The site on this Streptomyces carrier domain-containing protein posed a problem of mixed chemistry: a largely helical surface where leucines and valines lay among many acidic side chains. A nanobody had to cover greasy patches there while living beside negative charge. Every complex described here was modeled, and every binding outcome is a prediction drawn from those models.

Target sequence: MNEQESVAREMTAIWCEVLDLGADEMDPDESLFEVGGTSLQAVKLMTRIQEAFGVELELTVVFAEGSVARLTELVEADLLAELDALEPAEVERLLREEAQNG

Starting nanobody: QVQLQESGGGLVAAGGSLRLSCAASGNTYNIAGTGWYRQAPGKERELVASILVDGTISYADSVKGRFTISRDNAKNTVYLAMASLKPEDTAVYYCAALNPLGGRRGGRTPSFVFYWGQGTQVTVSS

Folding the sequences together gives this model.
């Protein structure tokens, strides 16, 4: 039950919902372009991914390169980068300040 | 959206022990740190203990040596083990999680969100 497995599982659910597929009807390596998807579906994927993970992806990347596997990799990399960019002292400061702010 | 639920509070005699739990659900993928806070009536809320994603732990001076924070990632739960409790530890205890949202949205300044639990009462009788 690690975070990487959880991202892939949720990405698969998002993909299948947007494209109206059963899980056994999708190939995790085929992009939206390769399966004949539309730009509207790419926008829906972008929106659902942003809502689920807080990650903003470019439309061209989602449409042309975005498969379940690739989108999972991009989301995982972005989440890791966001956490790695935070200094522990800054996180501690934010936690301490929140006591006073709210 | 993250939901936090505290549990484990109650009434305990001075010198006793309790273990609080903070269970997280929802989109827990990007929590940078979790803090335990307490607030007694008429007093300011204070940070009691924190645990960061990298494992860094910190305590308020008033609880060092008596309280222990820990995390079970498989259950998405952060614990506060409280020992040698004193009447002055009486308070509502809250957990909060810090989530760094969307720092790369078109180059805009990163924002942070705190998610708070509802709180659990700890009462230490003399």

Residues are numbered sequentially along each chain, without an antibody numbering scheme. Swaps always refer to the binder, and each candidate was compared with the parent, the best design up to that point.

The first candidate, V53I/F114A, was predicted to bind worse. In the parent, CDR3 residue F114 lay against target L94, L95 and E98, while V53 in CDR2 only grazed target L83. The new complex could not be placed reliably, so losing the ring's hydrophobic cover is just a plausible cause.

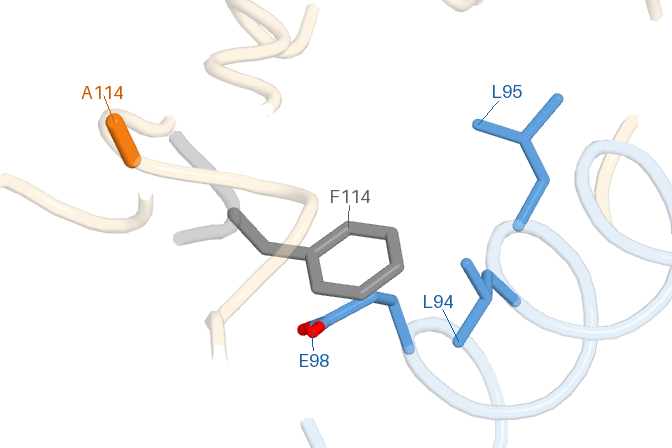
F114A beside target L94, L95 and E98, with the old side chain gray, the new one orange and target residues blue. Each close-up shows one of several predicted models, with close polar atoms joined by dashes; the text goes by what most predictions agree on, which may be fewer bonds.

Y29R/L98N also underperformed in silico. Y29 in CDR1 had rested on target S6, V7 and F53, and L98 in CDR3 on target V91 and L94. The binding geometry became uncertain, but both swaps put strongly polar groups at largely nonpolar contacts, and either could have been costly.

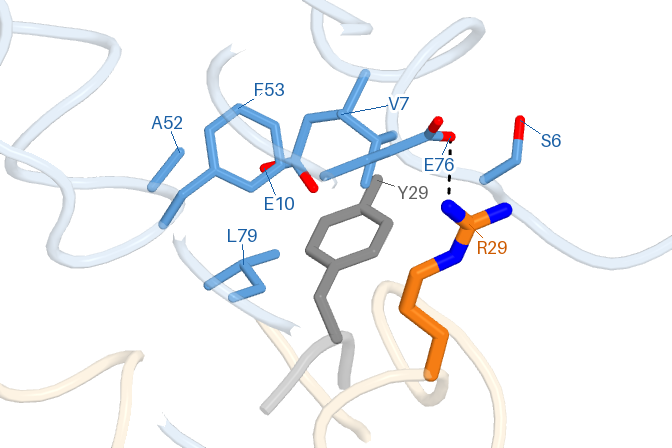
Y29R with target S6, V7, E10 and F53.

Computed binding went down sharply with Y29L/N30S/A32G/S50T. The CDR1 swaps trimmed side chains that had met target S6, V7 and F53 (Y29), L79 (N30) and V91 (A32); S50 in CDR2 had only skimmed target E92 and L95. With no dependable model, the loss could not be apportioned.

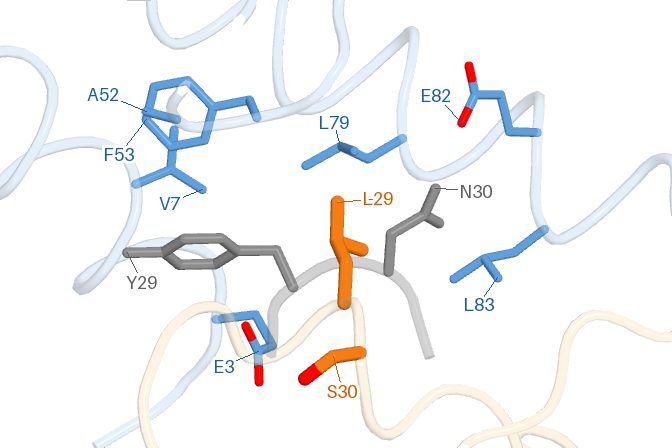
Y29L/N30S overlaid on the earlier pose, near target V7, F53 and L79.

L98D/R104K was predicted to weaken binding greatly. R104 in CDR3 had no lasting contact and lysine kept its charge, so suspicion fell on the aspartate, whose carboxylate would be poorly solvated against target V91 and L94. No trustworthy pose was available to check this.

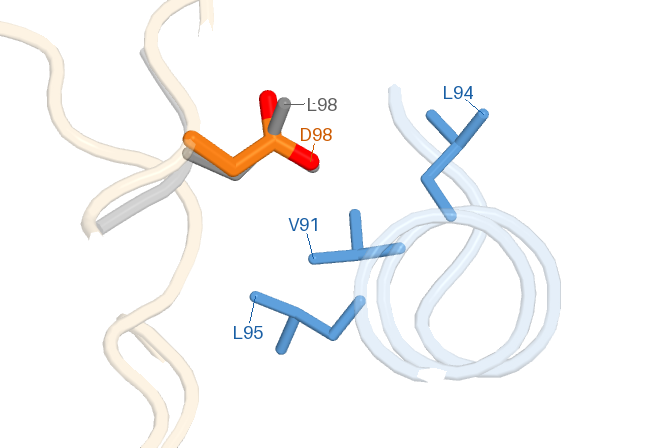
L98D with target V91, L94 and L95.

D54F/F112L left computed binding about level. In CDR2, D54 had just brushed target P88, whereas F54 lay against target L83 and D84. In CDR3, the smaller L112 kept target L94 but gave up L86, and binder L98 and R105 lost target V91 and E56, respectively. Gains and losses may have canceled, and the parent stayed.

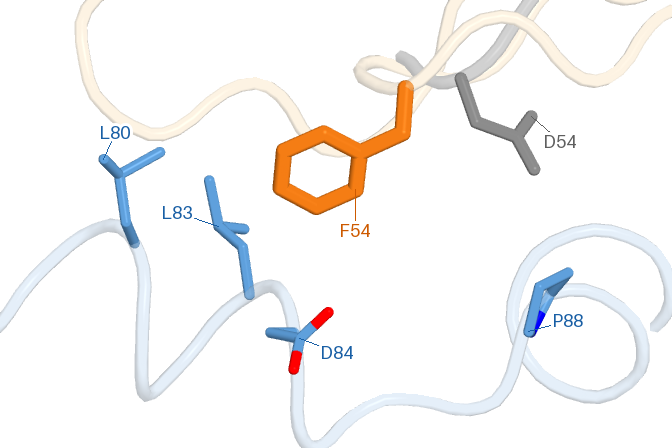
D54F with target L80, L83, D84 and P88.

A32V/V53M was predicted to bind more weakly. Both swaps added bulk, at A32 against target V91 and at V53 near target L83. Crowding was possible, but the modeled arrangement was too uncertain to show it.

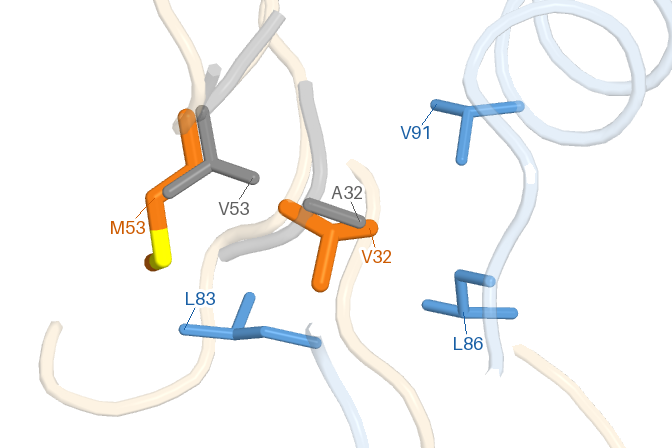
A32V/V53M with target L83, L86 and V91.

V53H/S58D outperformed the parent in silico. Where valine had hardly reached target L83, H53 settled against it and hydrogen-bonded to target D84; an imidazole offers both a flat face and a polar edge. Also in CDR2, D58 traded serine's hydrogen bond to target E92 for a salt bridge with target R96. These gains apparently outweighed the closeness of D58 to the like-charged E92, and the loss of binder P100 from target L86 and binder R105 from target E56. Both swaps were carried forward.

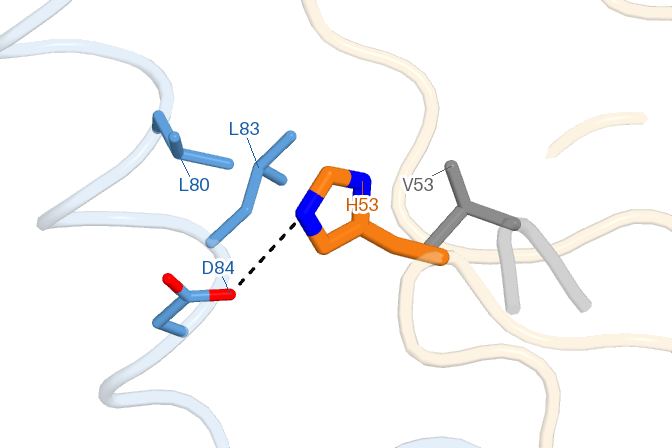
V53H with target L80, L83 and D84.

T28I/N30R/P100L/R108P was predicted to strengthen binding. N30 had by then been resting on target L83. R30 instead lay along target L79 and E82, formed a salt bridge with E82 and hydrogen-bonded to the backbone of target F53 and G54, using both its aliphatic stem and its guanidinium. In CDR3, L100 extended proline's contact with target L83 to E82 and L86, and binder R105 gained a salt bridge to target D78. Position 28 remained marginal, near target E3, and 108 stayed unengaged. Positions 30 and 100 were the likeliest contributors, and all four swaps entered the parent.

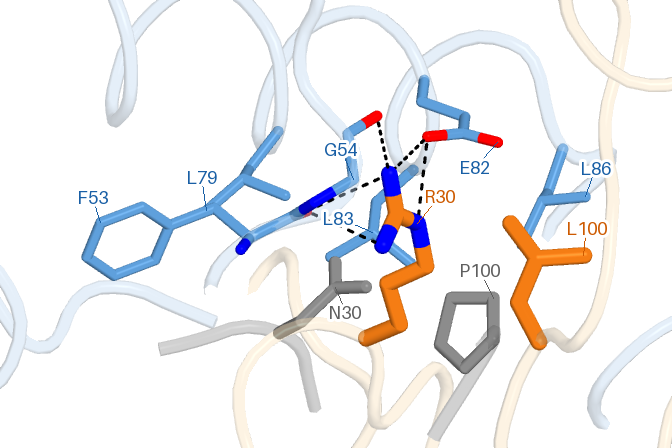
N30R/P100L with target F53, G54, L79, E82, L83 and L86.

With I28T/R104G, predicted binding hardly moved. Threonine lost a faint contact with target E3, G104 came lightly against target E82, A85 and L86, and binder R105 reached target A81. Both swapped positions seemed peripheral, and the parent was retained.

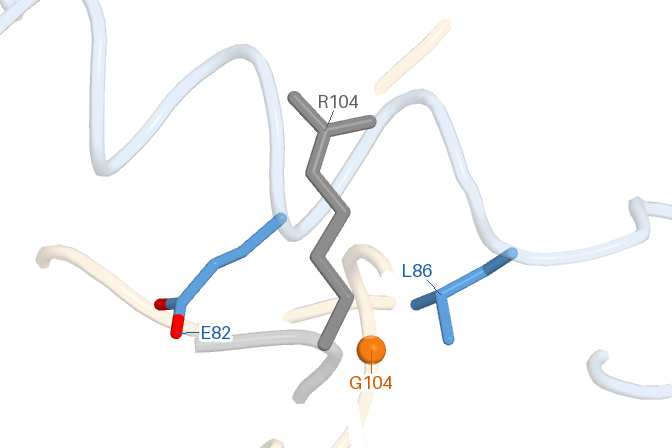
R104G near target E82 and L86, with the old binder overlaid on the new pose.

R30W/A32W underperformed in silico. W30 kept target L79, E82 and the backbone bond to F53, but lost the G54 bond and the salt bridge. W32 reached beyond target V91 to L83 and L86, hydrogen-bonding to the L83 backbone. Meanwhile binder R105 parted from target D78, and binder F112 from target L86. Extra aromatic surface apparently did not repay the lost charge pairs.

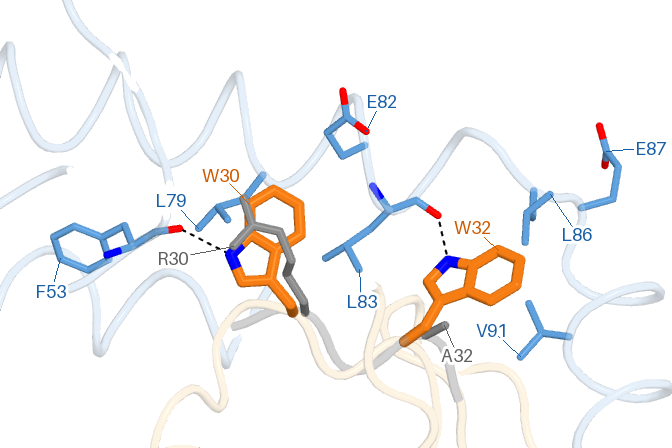
R30W/A32W with target F53, L79, E82, L83, L86 and V91.

H53I/F114N was predicted to bind far worse. Isoleucine could not hydrogen-bond to target D84 and only grazed target E3 and L83, while the small, polar N114 no longer held target L94, L95 or E98. Binder L98 picked up target L95, but binder R105 lost its bridge to target D78. Both swaps removed substantial contacts, so neither could be blamed alone.

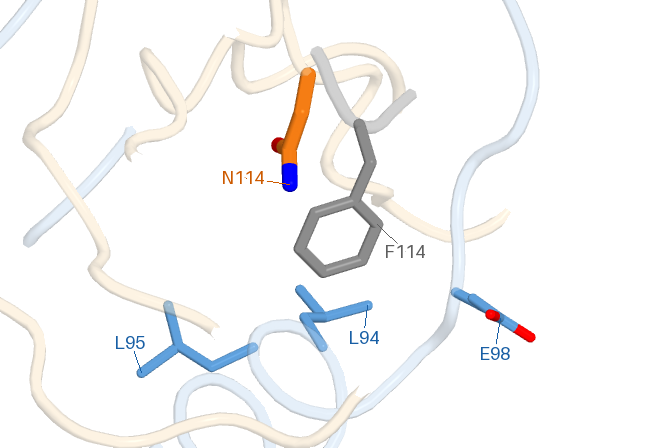
F114N with target L94, L95 and E98.

Restoring two starting residues, R30N/H53V, made computed binding go down. N30 kept only the backbone bond to target F53, and V53 touched target L83 with nothing to offer D84. Binder S50 also lost a hydrogen bond it had been making to target E92. This supported the value of R30 and H53 as a pair.

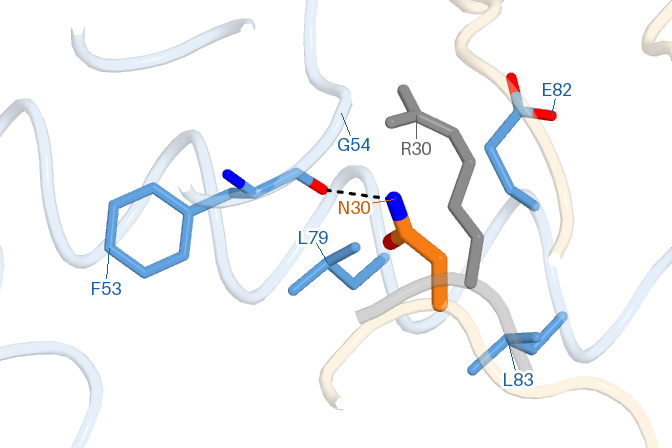
R30N with target F53, G54, L79, E82 and L83.

R30L/S50K was predicted to bind much more weakly. Leucine met target L79 and L83 but supplied none of arginine's polar bonds. Lysine might seem a natural partner for target E92, yet K50 merely lay against it and L95, without serine's hydrogen bond, and binder D58 lost its bridge to target R96. The long side chain perhaps disturbed a tight corner.

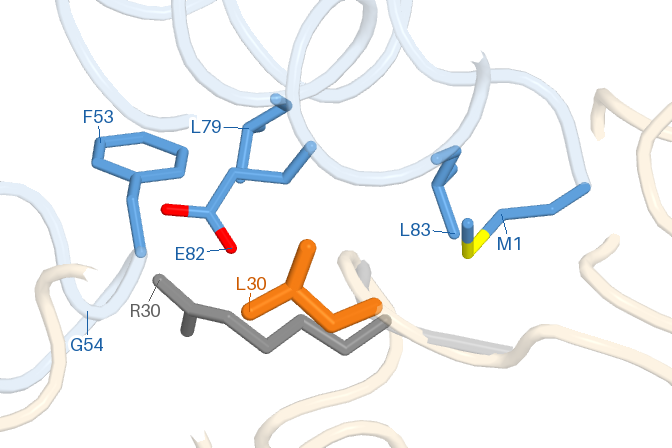
R30L with target F53, G54, L79, E82 and L83.

R30W/D54S was predicted to weaken binding. This time W30 lay against target V7, E76 and L79, without arginine's salt bridge or backbone bonds. Neighboring binder Y29 lost target V7 and F53, along with a hydrogen bond it had acquired to E10. S54 brushed target P88 just as aspartate had, which pointed to the tryptophan unsettling CDR1.

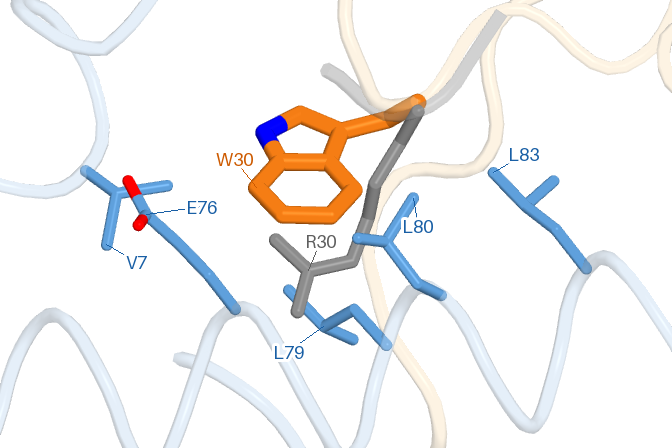
R30W near target V7, E76 and L79, with the old binder overlaid on the new pose.

For I31L/G35D/L52V/L98F, computed binding fell steeply. In CDR1, I31 and G35 had lain at the fringes of target L83 and L95, respectively; L52 in CDR2 had covered target P88, V91 and E92, and L98 had met target L94. No reliable pose emerged. A charge near L95, a shortened residue 52 or an oversized residue 98 could each have hurt.

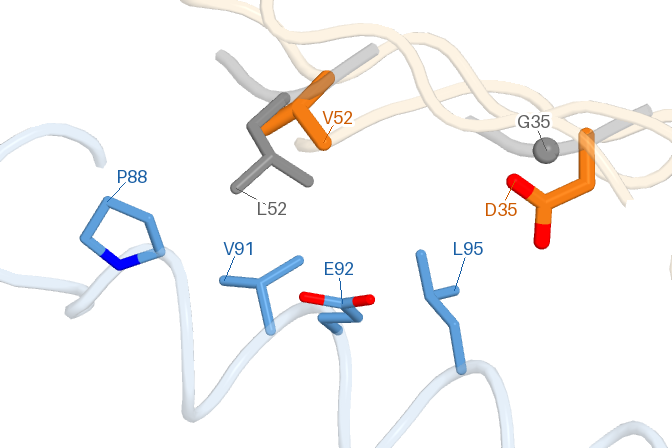
L52V/G35D with target P88, V91, E92 and L95.

I57T/G107R was predicted to bind more tightly. Neither position, in CDR2 and CDR3 respectively, touched the target consistently before or after, so the contacts did not explain the result. Added positive charge near an acidic protein, or altered loop preferences, are only guesses. This became the parent.

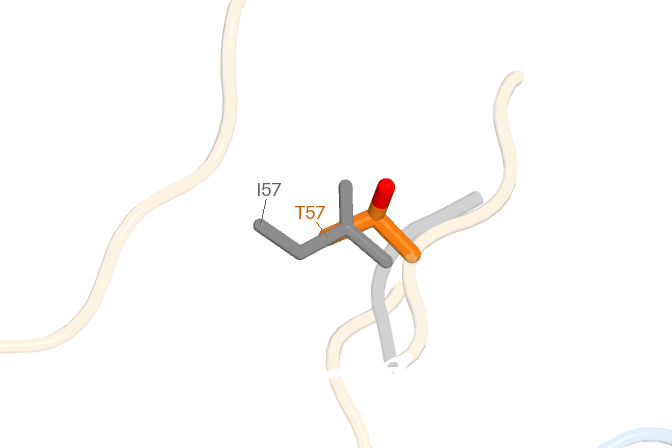
I57T, with no target residue close enough to be drawn.

With L98M/L101F, the design was predicted to bind worse. Methionine reached target V91 and L95 as well as L94, while CDR3 position 101 stayed out of contact. Binder Y37 and N73 gained target L95 and E3, respectively, but binder A32 left target V91, and binder R30 and R45 lost their bonds to the backbone of target F53 and E98. Wider local contact may have come at the expense of the overall fit.

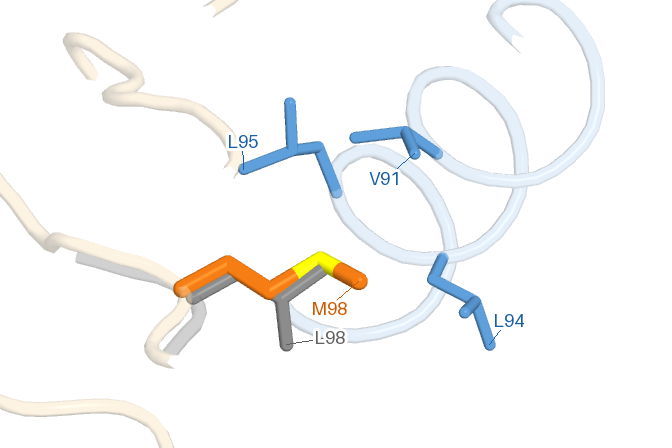
L98M with target V91, L94 and L95.

H53F/D58S underperformed the parent in silico. The phenylalanine spread over target L83, L86 and P88 but could not hydrogen-bond to D84. Serine relieved the like-charge approach to target E92 but forfeited the bridge to R96. The polar partnerships together seemed worth more than the added nonpolar contact.

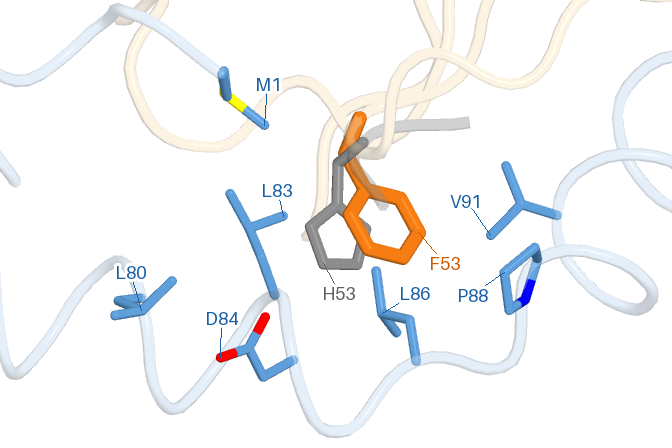
H53F with target L83, D84, L86 and P88.

Computed binding went down with I28T/L100P. Threonine gave up only a glancing contact with target S6. Proline kept target L83 but not E82, and binder P110 slipped off target L86. Since I28T had appeared earlier in a neutral candidate, losing the leucine was the likelier cause.

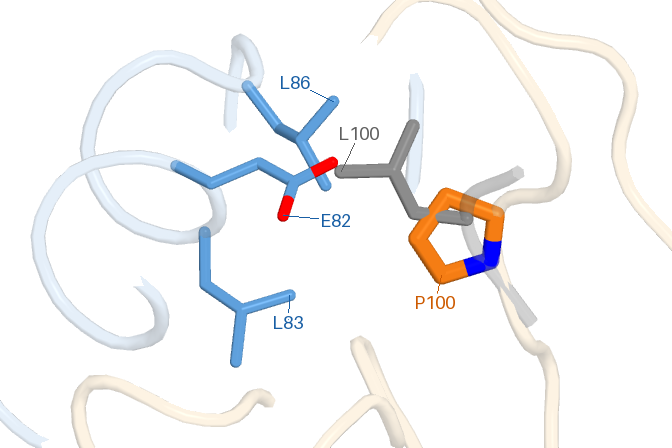
L100P with target E82, L83 and L86.

The best design overall was therefore the I57T/G107R candidate, which carried T28I/N30R/V53H/I57T/S58D/P100L/G107R/R108P relative to the start. It was predicted to bind far better than the starting nanobody, with moderate confidence in the modeled interface.

Final nanobody: QVQLQESGGGLVAAGGSLRLSCAASGNIYRIAGTGWYRQAPGKERELVASILHDGTTDYADSVKGRFTISRDNAKNTVYLAMASLKPEDTAVYYCAALNLLGGRRGRPTPSFVFYWGQGTQVTVSS

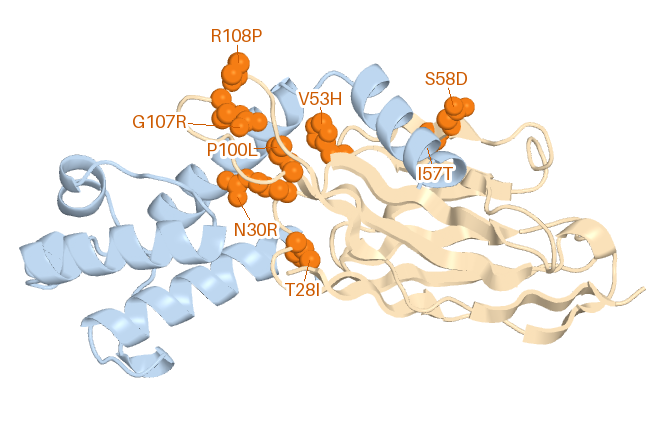
The final complex, with the target pale blue, the binder pale orange and side chains that differ from the start as orange spheres.

For this target, the predictions favored nonpolar cover of the exposed hydrophobic residues, bordered by well-placed polar partners. Binder L98, F112 and F114 covered the patch of target L86, L94 and L95, with a small A32 and L52 against target V91, L100 against target L83, and aromatic Y29 over target V7 and F53. Framework Y37, R45, L47 and W116, never varied, held the target stretch from L95 to A99. The favored polar partners were arginine at binder 30 for target E82 and the F53 and G54 backbone, histidine at 53 for target D84, a small serine at 50 for target E92, and aspartate at 58 for target R96.

Because swaps always came in groups, these preferences remain inferences. The predictions argued against shrinking F114 or replacing Y29, against polar or bulkier residues at 98, against enlarging 32 or 50, and above all against trading the salt bridges and hydrogen bonds at 30, 53 and 58 for side chains that could not make them.